# Nanobody recognition of an acidic helical surface

A protein surface rich in carboxylates poses a chemical problem. Its charged groups are well solvated, so a binder that covers them must replace the lost water with hydrogen bonds or countercharges, while also fitting the nonpolar patches between them. The target here, a putative amino acid metabolism protein from Carnobacteriaceae (possibly one domain of it), presented such a surface to a 115-residue nanobody. All structures and binding effects were computed rather than measured, and they may be mistaken.

Target sequence: MALLQKDHLDGANDWYRMNPSAKKYALRDNGFEETKNGNFQFSRDLEIGKPTSPKLKITISSDLKSLKMSAVTANGLRSVNLYKNDKTAEAREKAEYLLSDFVESNIVEKAND

Starting nanobody: QVQLVESGGGLVQAGGSLRLSCAASGFTISKAILAWYRQAPGKEREWVAAISSSSSFIKYADSVKGRFTISRDNAKNTVYLQMNSLKPEDTAVYYCYVFYRRDYWGQGTQVTVSA

Co-folded model of the target and the binder:
Amino acid sequence: MALLQKDHLDGANDWYRMNPSAKKYALRDNGFEETKNGNFQFSRDLEIGKPTSPKLKITISSDLKSLKMSAVTANGLRSVNLYKNDKTAEAREKAEYLLSDFVESNIVEKAND
Amino acid sequence: QVQLVESGGGLVQAGGSLRLSCAASGFTISKAILAWYRQAPGKEREWVAAISSSSSFIKYADSVKGRFTISRDNAKNTVYLQMNSLKPEDTAVYYCYVFYRRDYWGQGTQVTVSA
């Protein structure tokens, strides 16, 4: 999985990049887990009460300069476009809250310019 | 700090009704996803009902559909669960759950439904 200078969820208008002030402790405080190769991974179910819930996945490089984000099916095999229709409205709302929290925590910033 | 305090639990006969309340402080629920969960003795916590912040989706577990109603009162910063036609299998500790950026859980309120 290639890490990028900026990324977005399929169908989303907002793009994100790493905040230059991001710190490893902020990632850990926000539910990221360090991998064996020093990257950081976040994975969170986006719908309440469904065993087949889409997930928000974010990977951040060990140097905190690159990222990859996606919404995926529960088994992780396929990308999900949370913005296509109202069937994913709950998942979309939760994903936007999580990304807003990461902006507020100085982990990422919007990169729409 | 965010605090969630459930109330309205108690002992009720089968067929009866209870209304659970969850009062939030330290956070305004108008932007939150709200839910109720329950945990019966010896079982895992299970989801009961959810209501969204910005969309009007409301959903229920199959076991409570048609009997329970989740609602919110943003002015009182409170979420409710109206439980009608209660059955002994509804006996559990009921937990308020709030998601806005983070998960928050209440301490729970006991509901006991006697035959």

Numbering runs sequentially along each chain and follows no antibody scheme. Mutations always refer to the binder.

The site centred on a helical stretch of the target bearing E90, E93, K94, Y97, D101 and E104, flanked by D29, the strand residue R44 and the loop residue I48. In the starting model, the binder's CDR1 lay along the helix, CDR2 faced target E90 and E93, and CDR3 reached toward target R44, D101 and D29. A script chose the mutations, and each trial was compared with the working design, the best one up to that point.

## The CDR loops along the helix

Trial 1 combined S52T and S54H in CDR2 with D103E in CDR3, and ranked worse than the starting design. Binder S52 had grazed target E93, S54 had hydrogen-bonded to it, and D103 had formed a salt bridge with target R44. Larger side chains might have crowded E93, but the variant could not be placed reliably and the cause stayed unresolved.

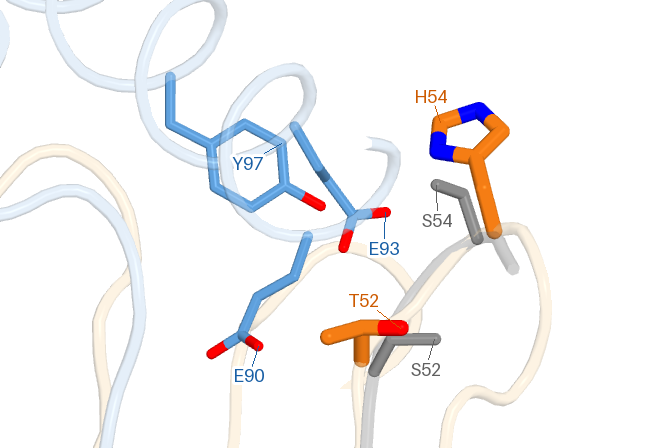
S54H and S52T are shown near target E90, E93 and Y97, with old side chains gray, new ones orange and target residues blue. Dashes in these pictures mark polar contacts in a single prediction; the text goes by what most predictions agree on, which may be fewer bonds.

Trial 2 introduced I33R, S53Y and F99I, and predicted affinity fell sharply. In CDR1, I33 had rested against target E93 and K94. S53 had hydrogen-bonded to target E93 and Y97, while F99 in CDR3 had lain among target R44, K94, Y97 and L98. No dependable complex emerged, so the added charge, the added bulk and the lost ring could not be judged separately.

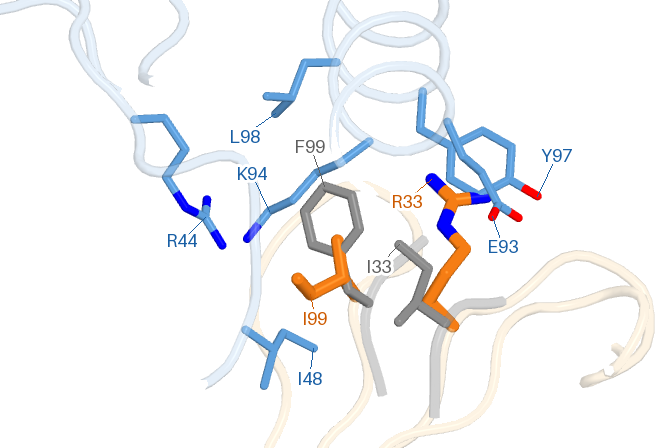
I33R and F99I are laid onto the earlier design's pose near target R44, I48, E93, K94, Y97 and L98.

With K31N, I33L and R101K, trial 3 underperformed badly in silico. Binder K31 had made a backbone hydrogen bond with target Y97, and R101 had hydrogen-bonded to target S100 while lying against D101 and E104. Although the changes at 33 and 101 were chemically conservative, the binding mode became uncertain, and no single mutation could be blamed.

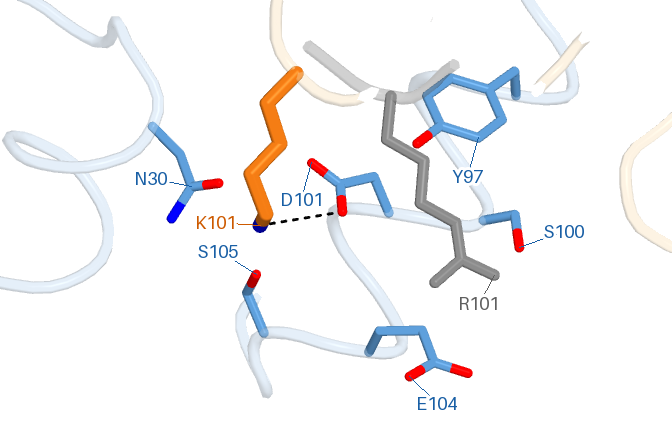
R101K is shown with target N30, Y97, S100, D101, E104 and S105.

## The acidic residues at either end

Trial 4 made S55G and S56D in CDR2 and Y100R in CDR3, and predicted affinity rose. None of the original residues had held a lasting contact with the target. Now R100 formed salt bridges with target D101 and E104, G55 remained free, and D56 sat near the like charge of target E93. Binder S52 gained a hydrogen bond to E93 and R102 a salt bridge to target D29, though S53 lost some hydrogen bonding. The new cation beside an acidic patch was a plausible source of the gain, but was not tested alone. All three mutations entered the working design.

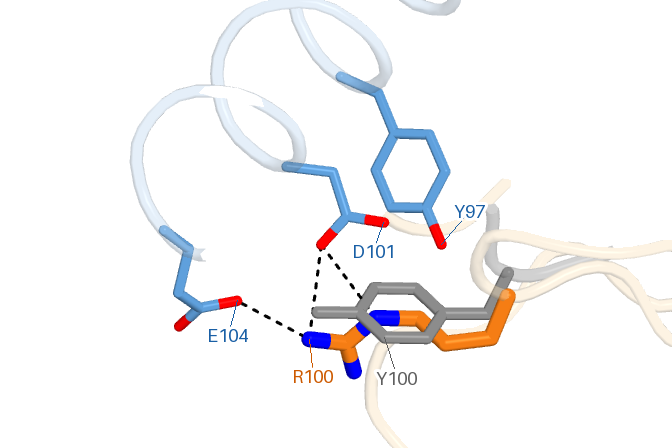
Y100R is shown near target Y97, D101 and E104, with the old binder laid onto the new pose.

The predicted effect of A50W, R100A and R102E in trial 5 was negative. In CDR2, A50 had touched target I48, whereas W50 lay against target A89, E90 and E93 in a shifted pose. A100 could not keep the salt bridges, and E102 gave up the hold on target R28 and D29. Removing cations from an acidic site probably hurt, although the bulky indole may also have contributed.

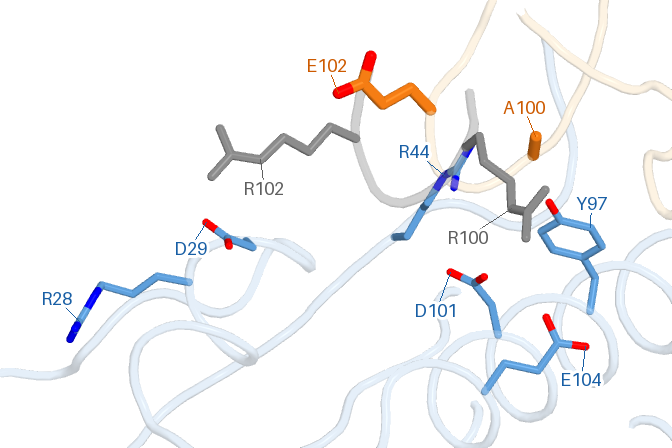
R100A and R102E are shown with target R28, D29, R44, Y97, D101 and E104.

## The patch formed by A89, E90 and E93

Trial 6 tested the CDR2 mutation F57Y, which ranked far worse. The phenyl ring had covered target A89, E90 and E93, but tyrosine retained only A89. Binder K31 and S53 also lost contacts with target Y97. The added hydroxyl apparently could not be accommodated without moving the ring.

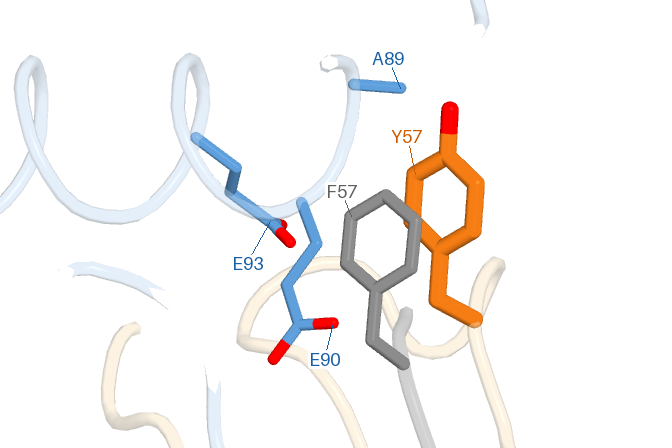
F57Y is shown beside target A89, E90 and E93.

F57I, in trial 7, was greatly inferior by the score. Isoleucine merely brushed target E93, and binder S52 lost its hydrogen bond to that residue. Together, the two substitutions suggested that neither aromaticity nor hydrophobicity sufficed. A flat, unsubstituted ring seemed to suit the alanine and the methylene groups of the glutamates.

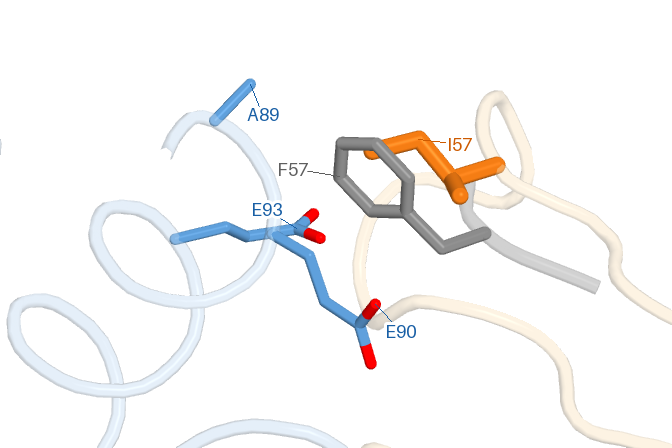
F57I is shown against target A89, E90 and E93.

## CDR3 and CDR1 around D29, R44 and D101

Predicted affinity fell with R102K in trial 8. The arginine had hydrogen-bonded to the backbone of target R28 and D29 and formed a salt bridge with D29, whereas lysine simply lay against target G31. Binder R100 and R101 also lost their pairing with target E104. Since charge was conserved, the loss pointed to the reach and planar hydrogen-bond donors of the guanidinium group.

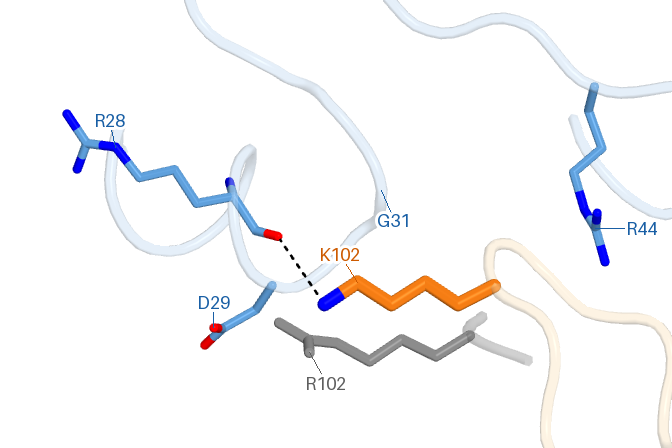
R102K is shown with target R28, D29, G31 and R44.

Trial 9 made D103E alone, and it outperformed the working design in silico. The aspartate's salt bridge to target R44 disappeared, and the glutamate found no lasting partner. Elsewhere, binder K31 exchanged its backbone hydrogen bond with target Y97 for one with K94, settled against Y97 and hydrogen-bonded to target S100. The local contacts did not explain the gain, which may have come from this reseating of CDR1. D103E was carried forward, and its success alone cast suspicion on the CDR2 changes in trial 1.

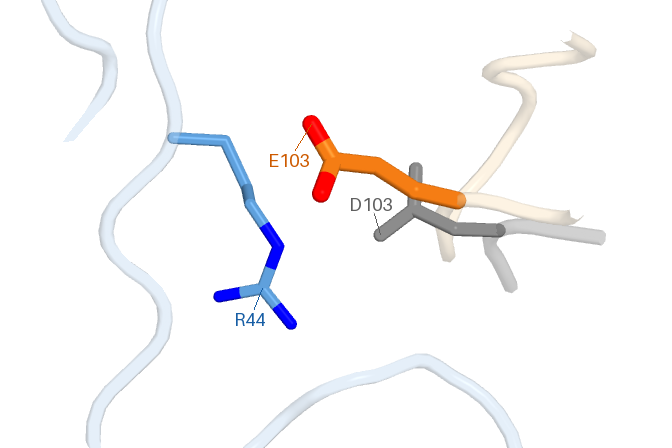
D103E is shown beside target R44.

K31T, R100G and R102L together underperformed in silico in trial 10. In the working design, K31 paired with target D101 and E104, and R100 with D101. T31 and G100 offered only backbone hydrogen bonds, while L102 made glancing contacts in place of the bonds to the backbone of target R28 and D29. The combined loss of cations was a likely cause, though their shares were unknown.

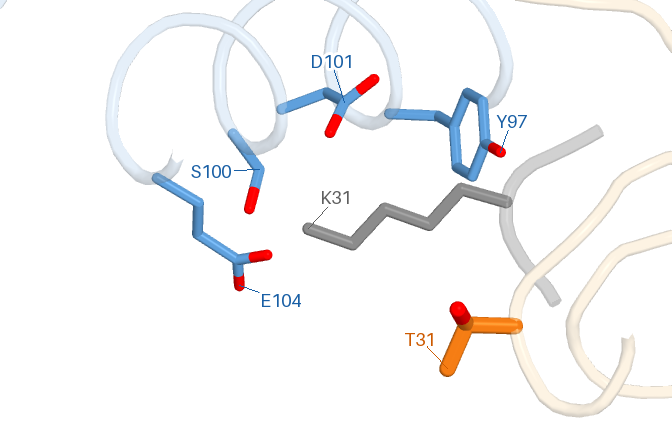
K31T is shown near target Y97, S100, D101 and E104.

In trial 11, R101Y had a strongly negative predicted effect. The arginine had lain against target N30, D101 and F102, hydrogen-bonding to N30 and forming a salt bridge with D101. Tyrosine still touched N30 and D101 but lost these polar interactions and the F102 contact, and binder K31 slipped from target Y97 and S100. A rigid ring apparently fitted poorly where a flexible polar chain had been.

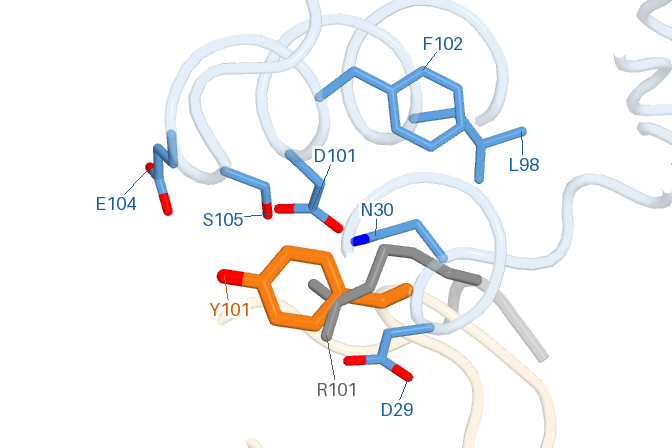
R101Y is shown among target D29, N30, L98, D101, F102, E104 and S105.

## The surroundings of E93 and N30

Trial 12 brought A50S, S52R and S54T into CDR2, and ranked much worse. R52 replaced a hydrogen bond to target E93 with a salt bridge, but also approached the like-charged target R92. S50 left target I48, T54 lost hold of E93, and the pose shifted as binder K31 shed contacts. A new ion pair was evidently not enough to offset these changes.

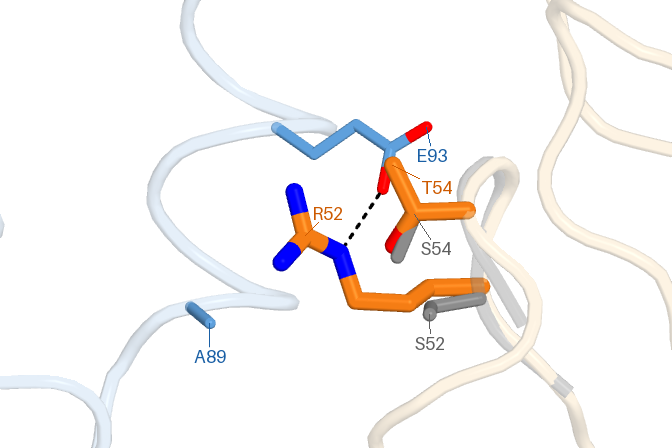
S52R and S54T are shown near target A89 and E93, with the old binder laid onto the new pose.

D56N left predicted affinity essentially unchanged in trial 13, and was not kept. The amide removed the like charge near target E93 and only skimmed that residue. The apparent repulsion probably cost little, perhaps because water screened it.

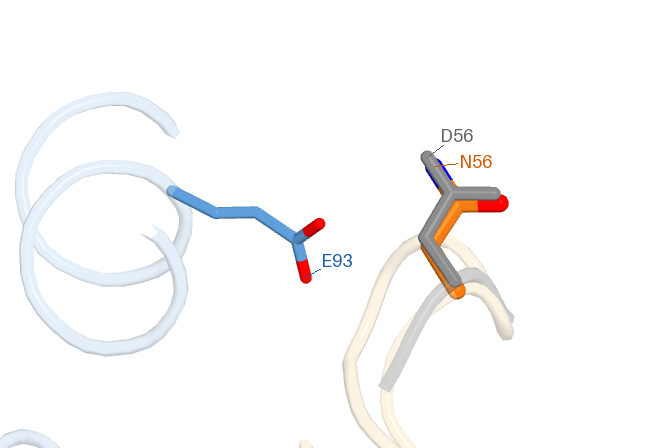
D56N is shown beside target E93.

Trial 14, R101Q, ranked about level with the working design, which retained arginine. Glutamine lost the salt bridge to target D101 but preserved the hydrogen bond to N30 and the packing against N30, D101 and F102. Set beside the tyrosine result, this suggested that fit and hydrogen bonding mattered more here than charge.

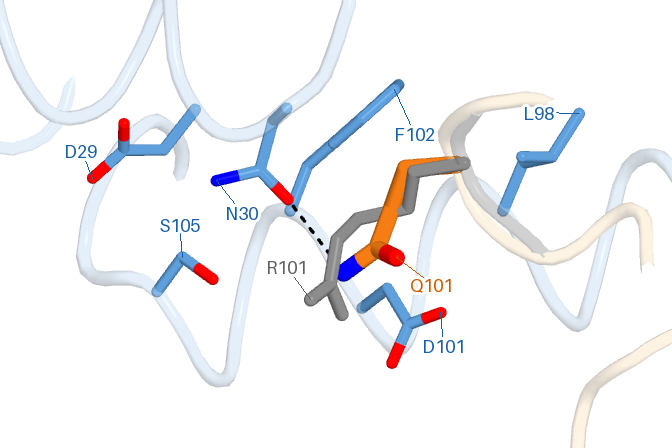
R101Q is shown among target D29, N30, L98, D101 and F102, along with S105.

With S54Y in trial 15, predicted affinity dropped steeply. Serine had hydrogen-bonded to target E93 through both backbone and side chain, whereas tyrosine hardly reached it. Binder K31 also lost contacts with target K94 and S100. A hydroxyl at the far end of a ring presumably could not stand in for one close to the backbone.

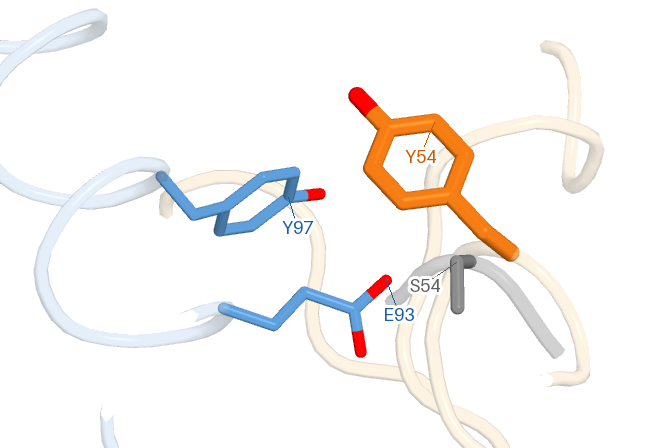
S54Y is shown near target E93 and Y97.

## The I48 loop and the helix opposite

Trial 16 combined K31Y, I33Q and K59Q, and was far inferior by the score. Binder K31 had engaged the target from K94 to E104, and I33 had spanned target I48 and K94. K59, in CDR2, had hydrogen-bonded to the backbone of target I48 and paired with E90. The variant gave no trustworthy pose, so the lost charges and the lost nonpolar contact remained joint suspects.

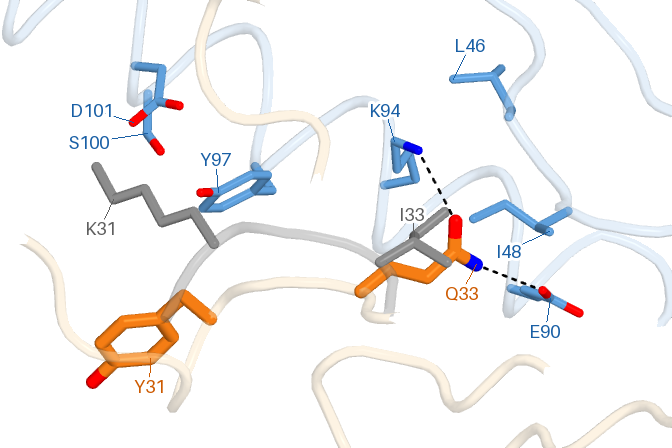
K31Y and I33Q are shown with target L46, I48, E90, K94, Y97, S100 and D101.

The predicted effect of F99V in trial 17 was negative. Phenylalanine had lain against target R44 and K94. Valine kept R44 and the backbone hydrogen bond to K94, but its side chain touched target I48 instead of K94. Binder K31 and R100 lost their own backbone bonds to K94, suggesting that the larger ring helped hold that lysine in place.

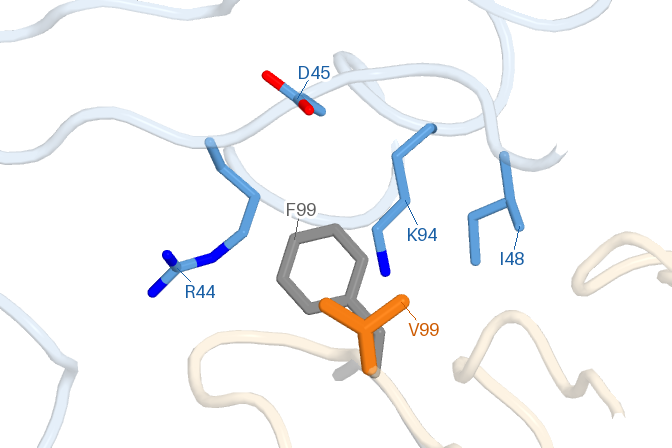
F99V is shown among target R44, D45, I48 and K94.

Trial 18 tested S54T alone, and it ranked far worse. Threonine kept a side-chain hydrogen bond to target E93 and pressed against it, but the backbone hydrogen bond vanished. The extra methyl group probably disturbed a close fit. This agreed with the poor results for tyrosine and for the combinations carrying histidine or threonine here.

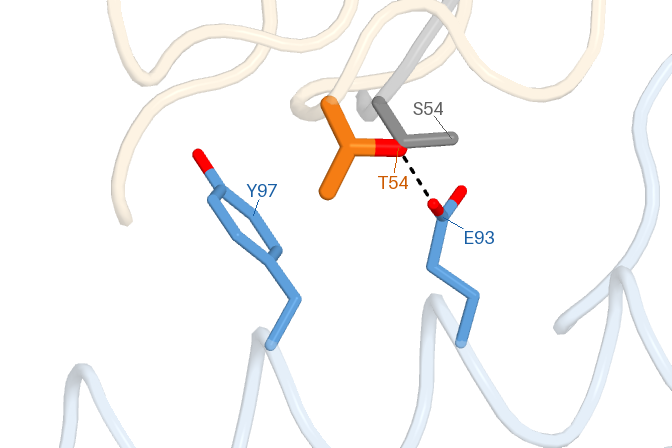
S54T is shown beside target E93 and Y97.

S52K, Y97L and R101Q underperformed severely in silico in trial 19. Binder S52 had hydrogen-bonded to target E93, and the binder's own Y97, in CDR3, had rested on target I48. No reliable arrangement was found for the variant. Because R101Q had been neutral alone, the other two mutations were the likelier causes.

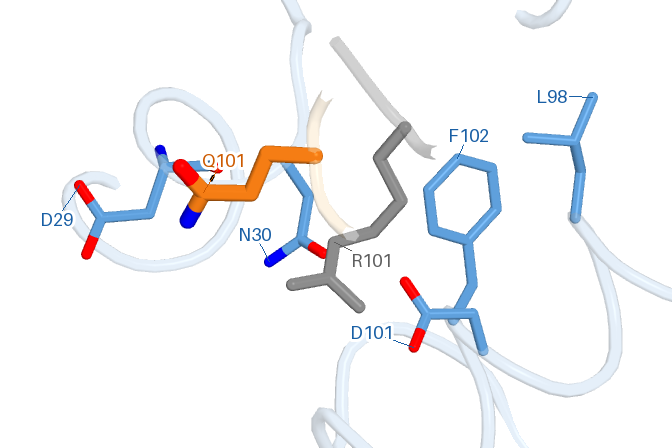
R101Q is shown with target D29, N30, L98, D101 and F102.

## What the site wants from a binder

The best design overall came from trial 9 and carried S55G, S56D, Y100R and D103E. It ranked far better than the start, and its interface was predicted with confidence.

Final nanobody: QVQLVESGGGLVQAGGSLRLSCAASGFTISKAILAWYRQAPGKEREWVAAISSSGDFIKYADSVKGRFTISRDNAKNTVYLQMNSLKPEDTAVYYCYVFRRREYWGQGTQVTVSA

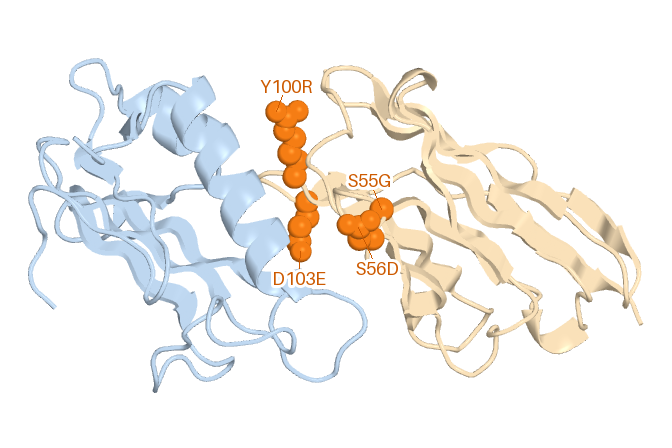
The whole final complex is shown with the target pale blue, the binder pale orange and the side chains that differ from the start as orange spheres.

The predictions favored small hydrogen-bonding residues around target E93, supplied by binder S52, S53 and above all S54. They favored phenylalanine at binder 57, over target A89, E90 and E93, and at binder 99, against target R44 and K94. Binder I33, A50 and Y97 covered target I48, although these positions were changed only in combinations.

Around the acidic rim, the models favored arginine at binder 102 for the backbone of target R28 and D29, and a flexible hydrogen-bonding residue, arginine or glutamine, at 101 for target N30. Binder K31 and R100 near target D101, and K59 near E90, supplied countercharges whose individual worth was not isolated. Glutamate was preferred to aspartate at binder 103 despite the lost salt bridge, while 56 accepted aspartate or asparagine.

The predictions argued against enlarging binder S54, replacing either phenylalanine, putting tyrosine at 101 or stripping several cations at once. Even a single added methyl or hydroxyl group could be costly where the modelled fit was close.